# Fitting a helical minibinder to HuvX

This site on HuvX, a heme utilization protein from Pseudomonadota, poses a problem of mixed chemistry. Its helices display alanines and leucines right beside charged side chains, so a binder has to cover nonpolar surface while accommodating groups that are costly to strip of water.

The target sequence is: MTLTETQSDAIRASLQSNPGAVLEDLAREHGVKTRDVIYWLPESEARSIDGGHFEAVMLELSSWGELTLVINTGDVILEVRGPLPGGHVSQGYYNLHGQPVGGHLKAANCDLIVFVSRKLFQCDTHSVQFYNRQGDCMFKVYLGRDAQRRLIPKQVERFLALRDALTTDQ

The 64-residue starting minibinder is: QLSKKTRRKIRKVALLLMRMYFAVEDLREELKENGEDDEEEEKRLKEMQEKFEEMMEKLKKMLQ

All structures and binding effects here are computed predictions, not measurements. Each mutant is made from and compared with the template, meaning the best design so far, and only an improvement replaces it.

## The flanks of binder helix 1

Against the starting template, the Y21R mutant ties on predicted affinity. Binder Tyr21 has no stable contact with the target, and arginine only grazes HuvX Glu157 and Ala161, forming no salt bridge. Next door, binder Phe22 trades its packing on Glu157 for a backbone hydrogen bond with target Arg158. The template keeps Tyr21.

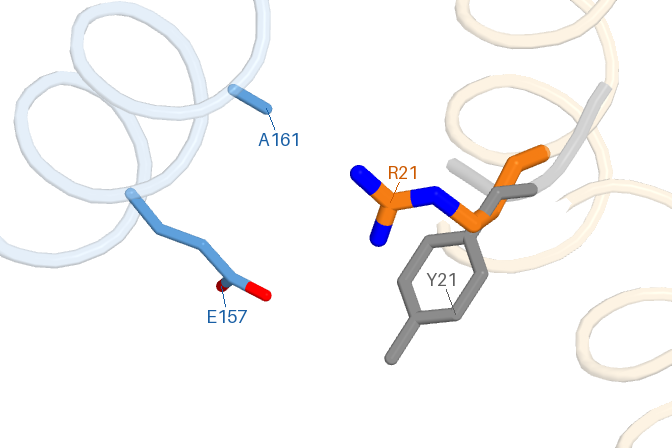
Y21R near target Glu157 and Ala161, with the old side chain gray, the new one orange and target residues blue. These views use one predicted model apiece and draw its polar contacts as dashes; a bond that most other predictions lack is treated as absent in the text.

For A14R, predicted binding to the target is higher. Binder Ala14 hardly reaches target Ala165, whereas arginine is long enough to hydrogen bond to its backbone. Binder Arg8 and Leu15 also pick up packing on target Gly52 and Leu162, respectively, while binder Arg11 loses its hydrogen bond to the backbone of target Leu166. The gains apparently outweigh that loss, and A14R joins the template.

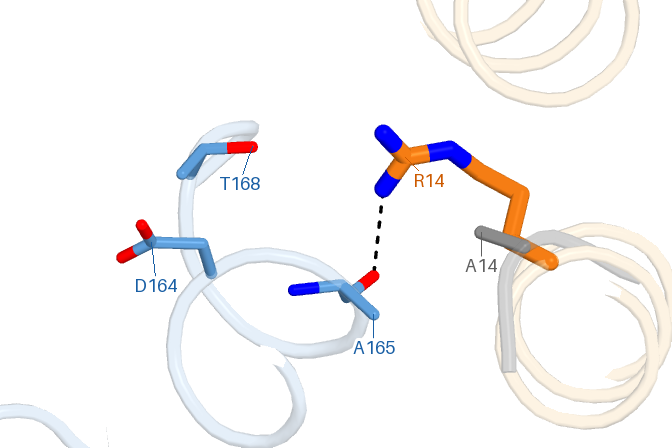
A14R beside target Asp164, Ala165 and Thr168.

Modelled affinity after R8Y is essentially unchanged. Binder Arg8 forms a salt bridge with target Asp50 and lies against Gly52 and His53, while tyrosine keeps only the His53 contact. Aromatic packing may compensate for the missing charge pair, but Arg8 stays.

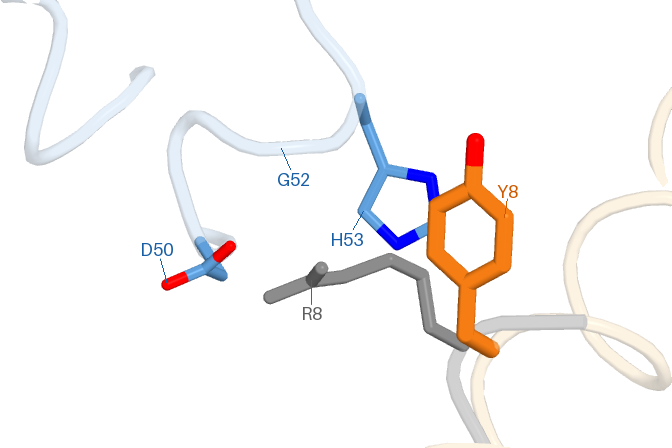
R8Y with target Asp50, Gly52 and His53.

As a result of K12Y, predicted affinity increases. Binder Lys12 merely brushes target Gly52 and His53, but tyrosine settles onto Ala56. An alanine leaves room on a helix surface, and a broad ring is probably a better cover for its methyl group than a flexible, charged chain. K12Y is carried forward.

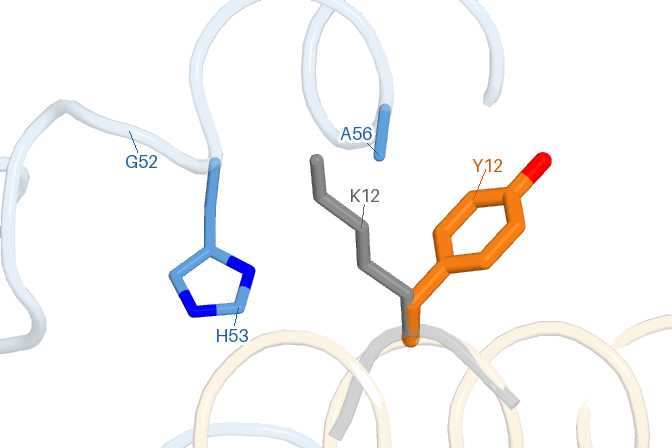
K12Y with target Gly52, His53 and Ala56.

## Binder helix 2 and the middle of the site

With the template as the baseline, E39P leaves computed affinity about where it is. Neither glutamate nor proline at this position in binder helix 2 makes lasting contact with HuvX. Proline can disrupt a helix, but any such cost does not show in the predicted binding. Glu39 is retained.

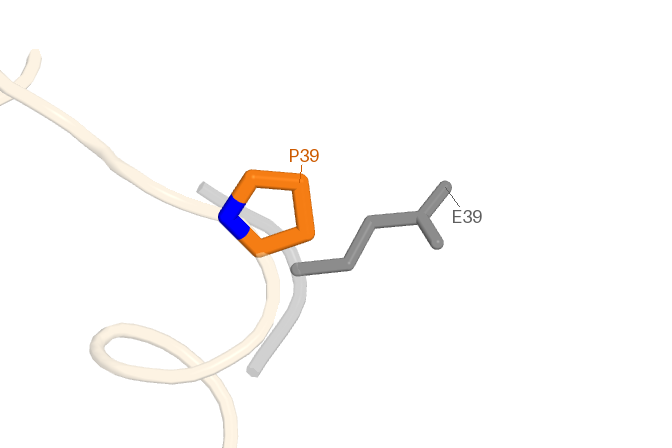
E39P, with no target residue near enough to draw.

Against the template, the L15D mutant loses heavily on predicted affinity. Binder Leu15 rests on a nonpolar patch formed by target Ala56, Leu162 and Leu166. With aspartate, the binder cannot be placed reliably, so there are no new contacts to interpret. The likely problem is that a carboxylate must shed water here and gets no polar partner in return. Leu15 stays.

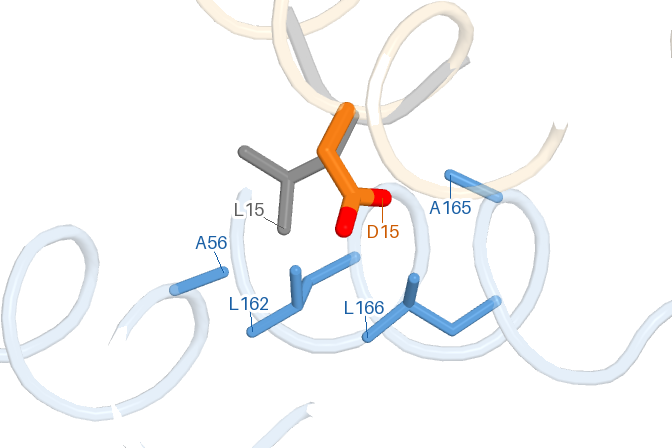
L15D laid onto the template's pose, with target Ala56, Leu162, Ala165 and Leu166.

For L63R, binding is predicted to be lower. In this template, Leu63 of binder helix 2 leans on Asp169 in the target's tail, and arginine finds no consistent partner despite that nearby acid. Binder Arg7 and Arg11 both lose salt bridges to Asp169, and Arg11 also leaves target Ile49, though it regains the Leu166 backbone. Leucine may help position the tail for these other residues, and it is kept.

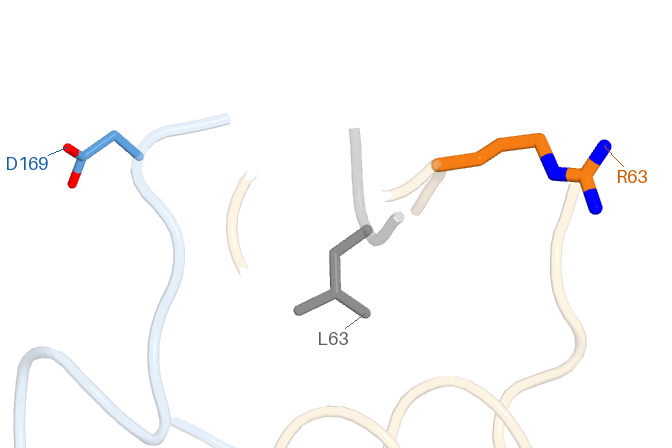
L63R near target Asp169.

## Around the target's acidic side chains

Predicted affinity after R19Q is improved. Binder Arg19 packs against target Glu60 and forms a salt bridge with it, while glutamine makes a hydrogen bond to the same residue. The contacts alone do not explain the gain. Perhaps the shorter, neutral side chain costs less to desolvate and immobilize, which would be a reason not to assume that a salt bridge is always preferable. R19Q enters the template.

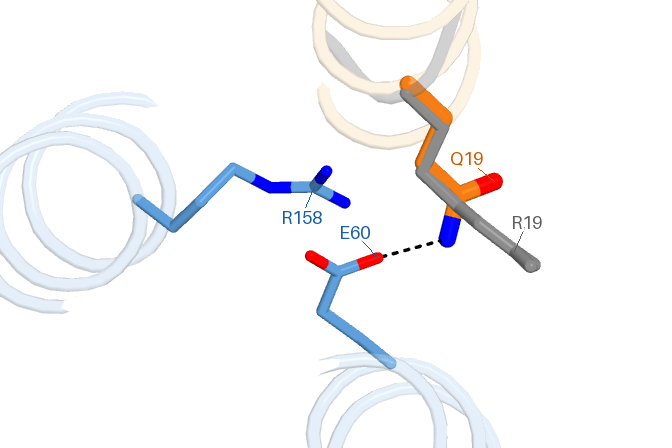
R19Q with target Glu60 and Arg158.

With R7K, expected affinity holds. The salt bridge from binder Arg7 to target Asp169 dwindles to a glancing contact, and binder Lys4 comes off target Asp50. These peripheral interactions seem to contribute little, as is common where water competes for the charges. The template keeps Arg7.

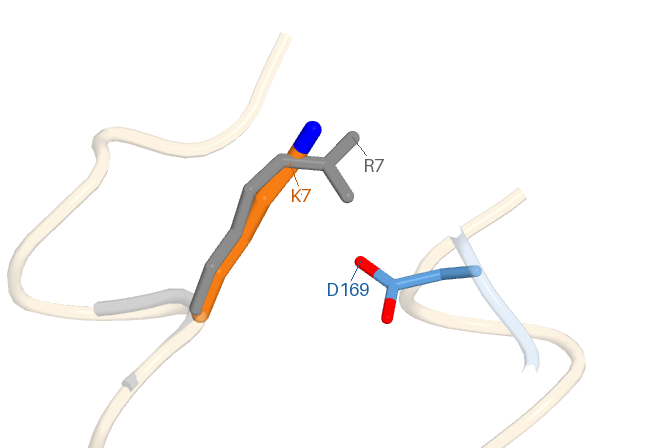
R7K near target Asp169.

Relative to the template, M18E sharply lowers predicted affinity. Binder Met18 lies across target Glu60, Ala161 and Leu162, and the glutamate mutant has no trustworthy bound arrangement. In the template's geometry, it would put a negative charge over nonpolar surface and beside another carboxylate, so both desolvation and repulsion plausibly contribute. Met18 stays.

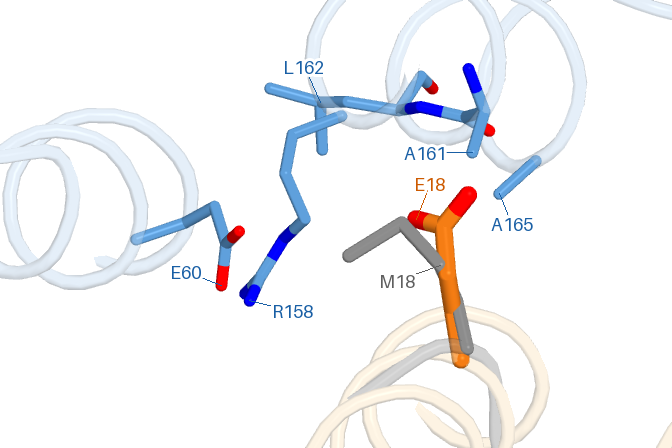
M18E laid onto the template's pose, with target Glu60, Arg158, Ala161, Leu162 and Ala165.

## Along the target's C-terminal helix

Against the template, the R11M mutant loses on modelled affinity. Binder Arg11 packs against target Ile49, His53 and Leu166 while forming salt bridges with Asp50 and Asp169. Methionine keeps His53 and Leu166 and adds Thr168, but cannot pair with the acids. Binder Lys4 gains a bridge to Asp50, while binder Lys60 and Leu63 lose their hold on the target's tail. Packing alone seems a poor substitute for a charged, hydrogen-bonding tip, so R11M is dropped.

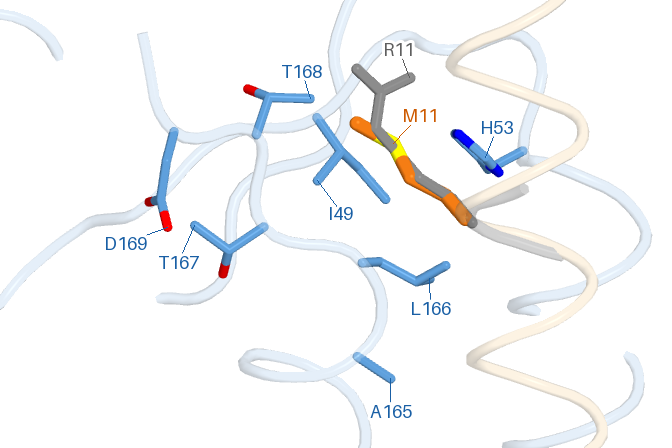
R11M among target Ile49, His53, Leu166, Thr168 and Asp169.

For L15G/E29K, predicted binding is far lower. In the template, binder Leu15 covers target Ala56, Leu162 and Leu166, and binder Glu29 pairs with target Lys154. The mutant yields no dependable model of the complex. Glycine removes the nonpolar side chain and tends to loosen helices, while lysine would face a like charge. Either could be responsible, and neither is carried forward.

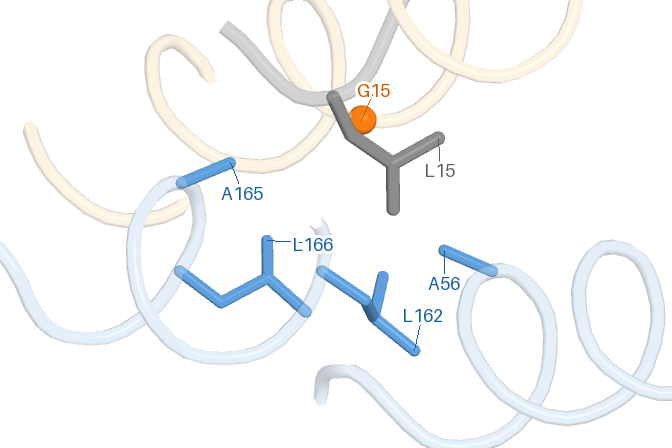
The L15G mutation of L15G/E29K, with target Ala56, Leu162, Ala165 and Leu166.

Computed affinity after L15V is about the same. Valine still reaches target Leu162 and Leu166, although it gives up Ala56, and binder Lys4 slips off target Asp50. Taken with L15D, this suggests that nonpolar character matters more here than leucine's exact shape. Leu15 remains in the template.

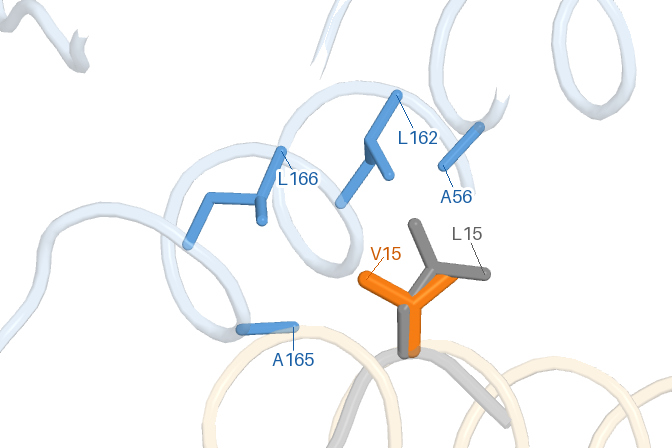
L15V with target Ala56, Leu162, Ala165 and Leu166.

As a result of F22E, predicted affinity decreases steeply. The ring of binder Phe22 lies on target Glu157, Arg158 and Ala161. Glutamate keeps contact with Arg158 and gains a salt bridge to target Lys154, but loses the other packing and sits close to the negative Glu157. Charged residues also have hydrocarbon stems, and covering these along with Ala161 is probably worth more than the new ion pair. Phe22 is retained.

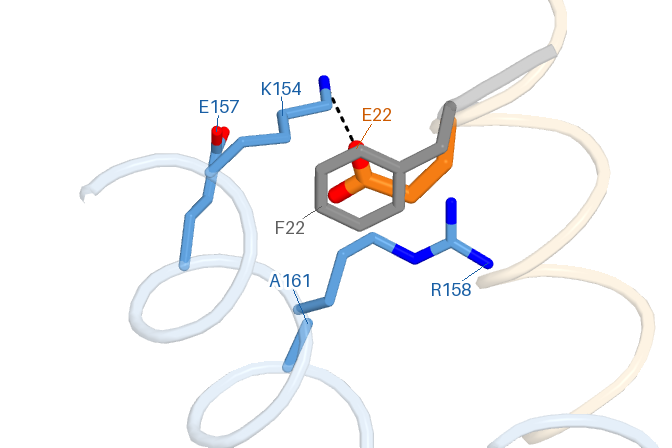
F22E with target Lys154, Glu157, Arg158 and Ala161.

With the template as the baseline, R11W greatly lowers expected affinity. Tryptophan spreads over target His53 and the stretch from Ala165 to Thr168, but lacks arginine's Ile49 contact and its bridges to Asp50 and Asp169. Binder Lys4, Leu15 and Met18 also lose packing on target Asp50, Leu166 and Glu60, respectively. The bulky ring may shift the helix, which would explain why it fares worse than the equally uncharged methionine. R11W is discarded.

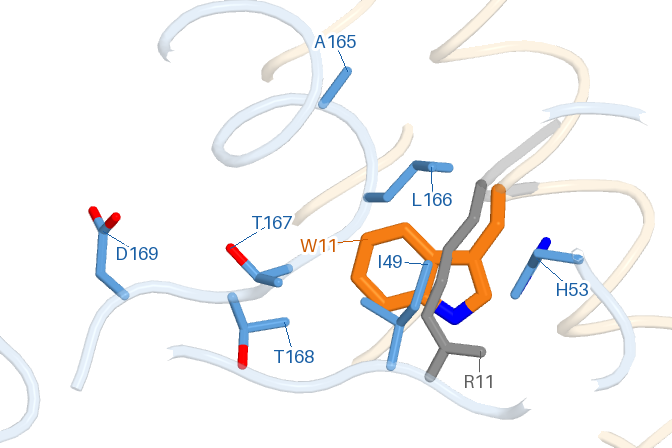
R11W with target Ile49, His53 and Ala165 through Asp169.

Against the template, the R14K mutant ties on predicted affinity. Binder Arg14 now hydrogen bonds to the backbone of target Asp164 and Ala165 and packs against Ala165. Lysine preserves the Ala165 interactions, although binder Met56 loses touch with that residue and binder Lys4 with target Asp50. Carbonyls at the end of a helix lack their usual partners, so either long, positive donor plausibly suits this spot. Arg14 stays.

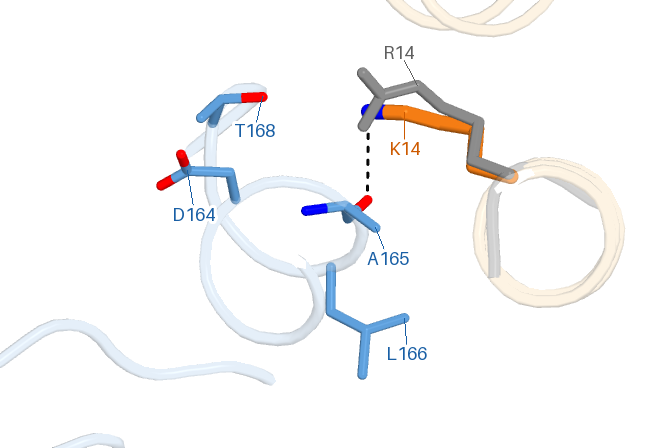
R14K with target Asp164, Ala165, Leu166 and Thr168.

## The target's His53 edge and the binder's periphery

For R8V, modelled binding is lower. Valine scarcely reaches target His53 and loses arginine's contacts with Asp50 and Gly52. Binder Lys4 also leaves Asp50, while binder Arg11 gains a hydrogen bond to the backbone of target Leu166. Since uncharged tyrosine is tolerated at position 8 in an earlier template, lost reach and packing are a likelier explanation than lost charge alone. Arg8 is kept.

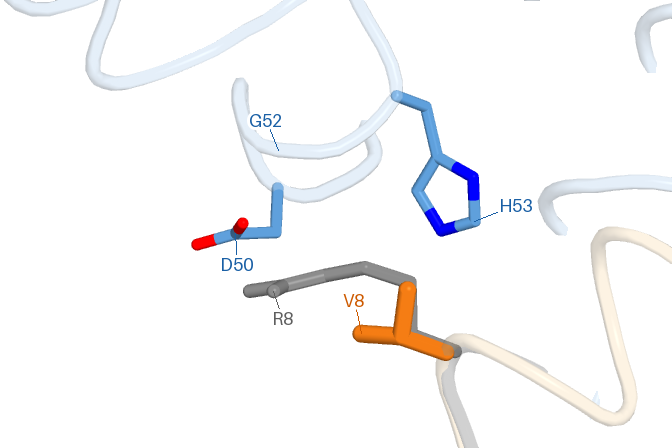
R8V with target Asp50, Gly52 and His53.

Predicted affinity after R11K/Y21R is improved. Binder Lys11 keeps the packing on target His53 and Leu166 and hydrogen bonds to the Leu166 backbone, giving up Ile49 and the bridges to Asp50 and Asp169. Binder Arg21 skims target Ala161, where tyrosine has no lasting contact, and binder Leu63 gains packing on target Thr168. The earlier tie for Y21R makes it tempting to credit lysine, but that comparison uses a different template and R11K is never tested alone. The gain belongs to the pair, and both mutations enter the template.

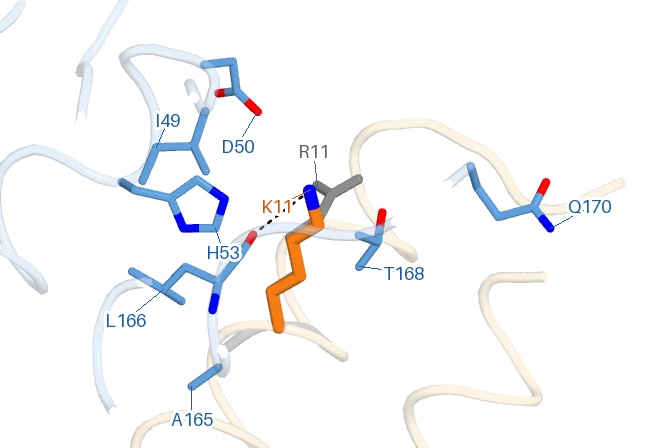
The R11K mutation of R11K/Y21R, with target Ile49, Asp50, His53, Leu166 and Thr168.

With K58E, computed affinity holds. Neither lysine nor glutamate at this position in binder helix 2 engages HuvX, which probably explains why reversing the charge matters so little. Lys58 stays.

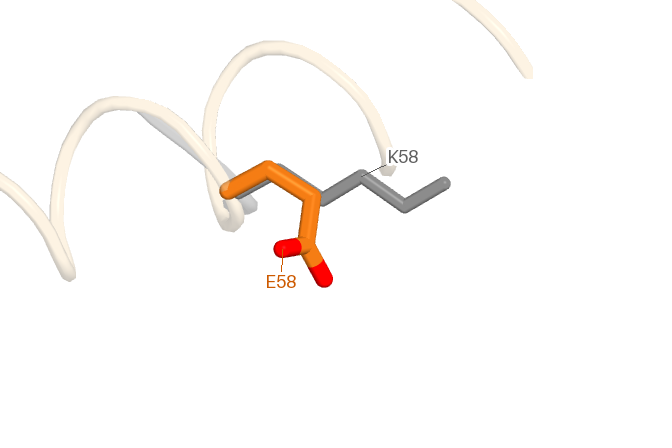
K58E, with no target residue within drawing distance.

## The interface as a whole

The best design carries R11K/K12Y/A14R/R19Q/Y21R. It is predicted to bind far better than the starting design, and its interface is modelled with confidence.

Its sequence is: QLSKKTRRKIKYVRLLLMQMRFAVEDLREELKENGEDDEEEEKRLKEMQEKFEEMMEKLKKMLQ

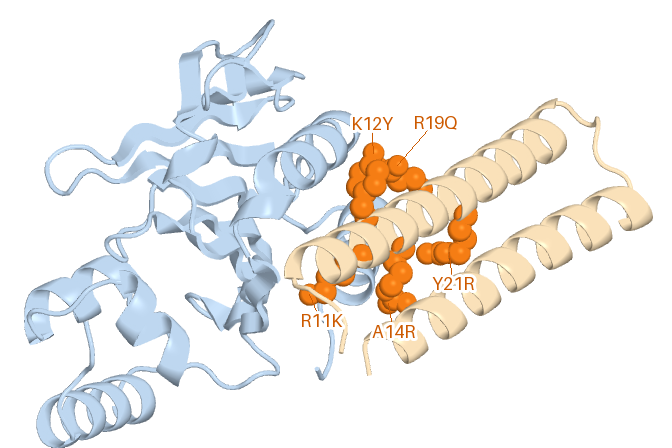
The final complex, with HuvX pale blue, the binder pale orange and the side chains that differ from the start as orange spheres.

The predictions favor a nonpolar stripe along binder helix 1, made of Leu15, Met18 and Phe22. In the final model, Leu15 covers target Ala56, Met18 spans Glu60, Ala161 and Leu162, and Phe22 lies over Glu157, Arg158 and Ala161. Valine is tolerated at binder position 15, and tyrosine at 12 adds cover for Ala56.

Around that stripe, they favor flexible, positive side chains at binder positions 11 and 14 that can reach the backbone at the end of the target's last helix. Position 8 does best with a side chain long enough to pack against target His53, position 19 prefers glutamine to arginine opposite target Glu60, and position 63 prefers leucine to arginine against the target's tail. Binder Glu29 keeps its bridge to target Lys154, though its value is not tested separately.

The predictions argue against acids at binder positions 15, 18 and 22, methionine or tryptophan at 11, and a short side chain such as valine at 8. Despite all the charge on this site, they favor keeping the nonpolar packing over trading it for a salt bridge.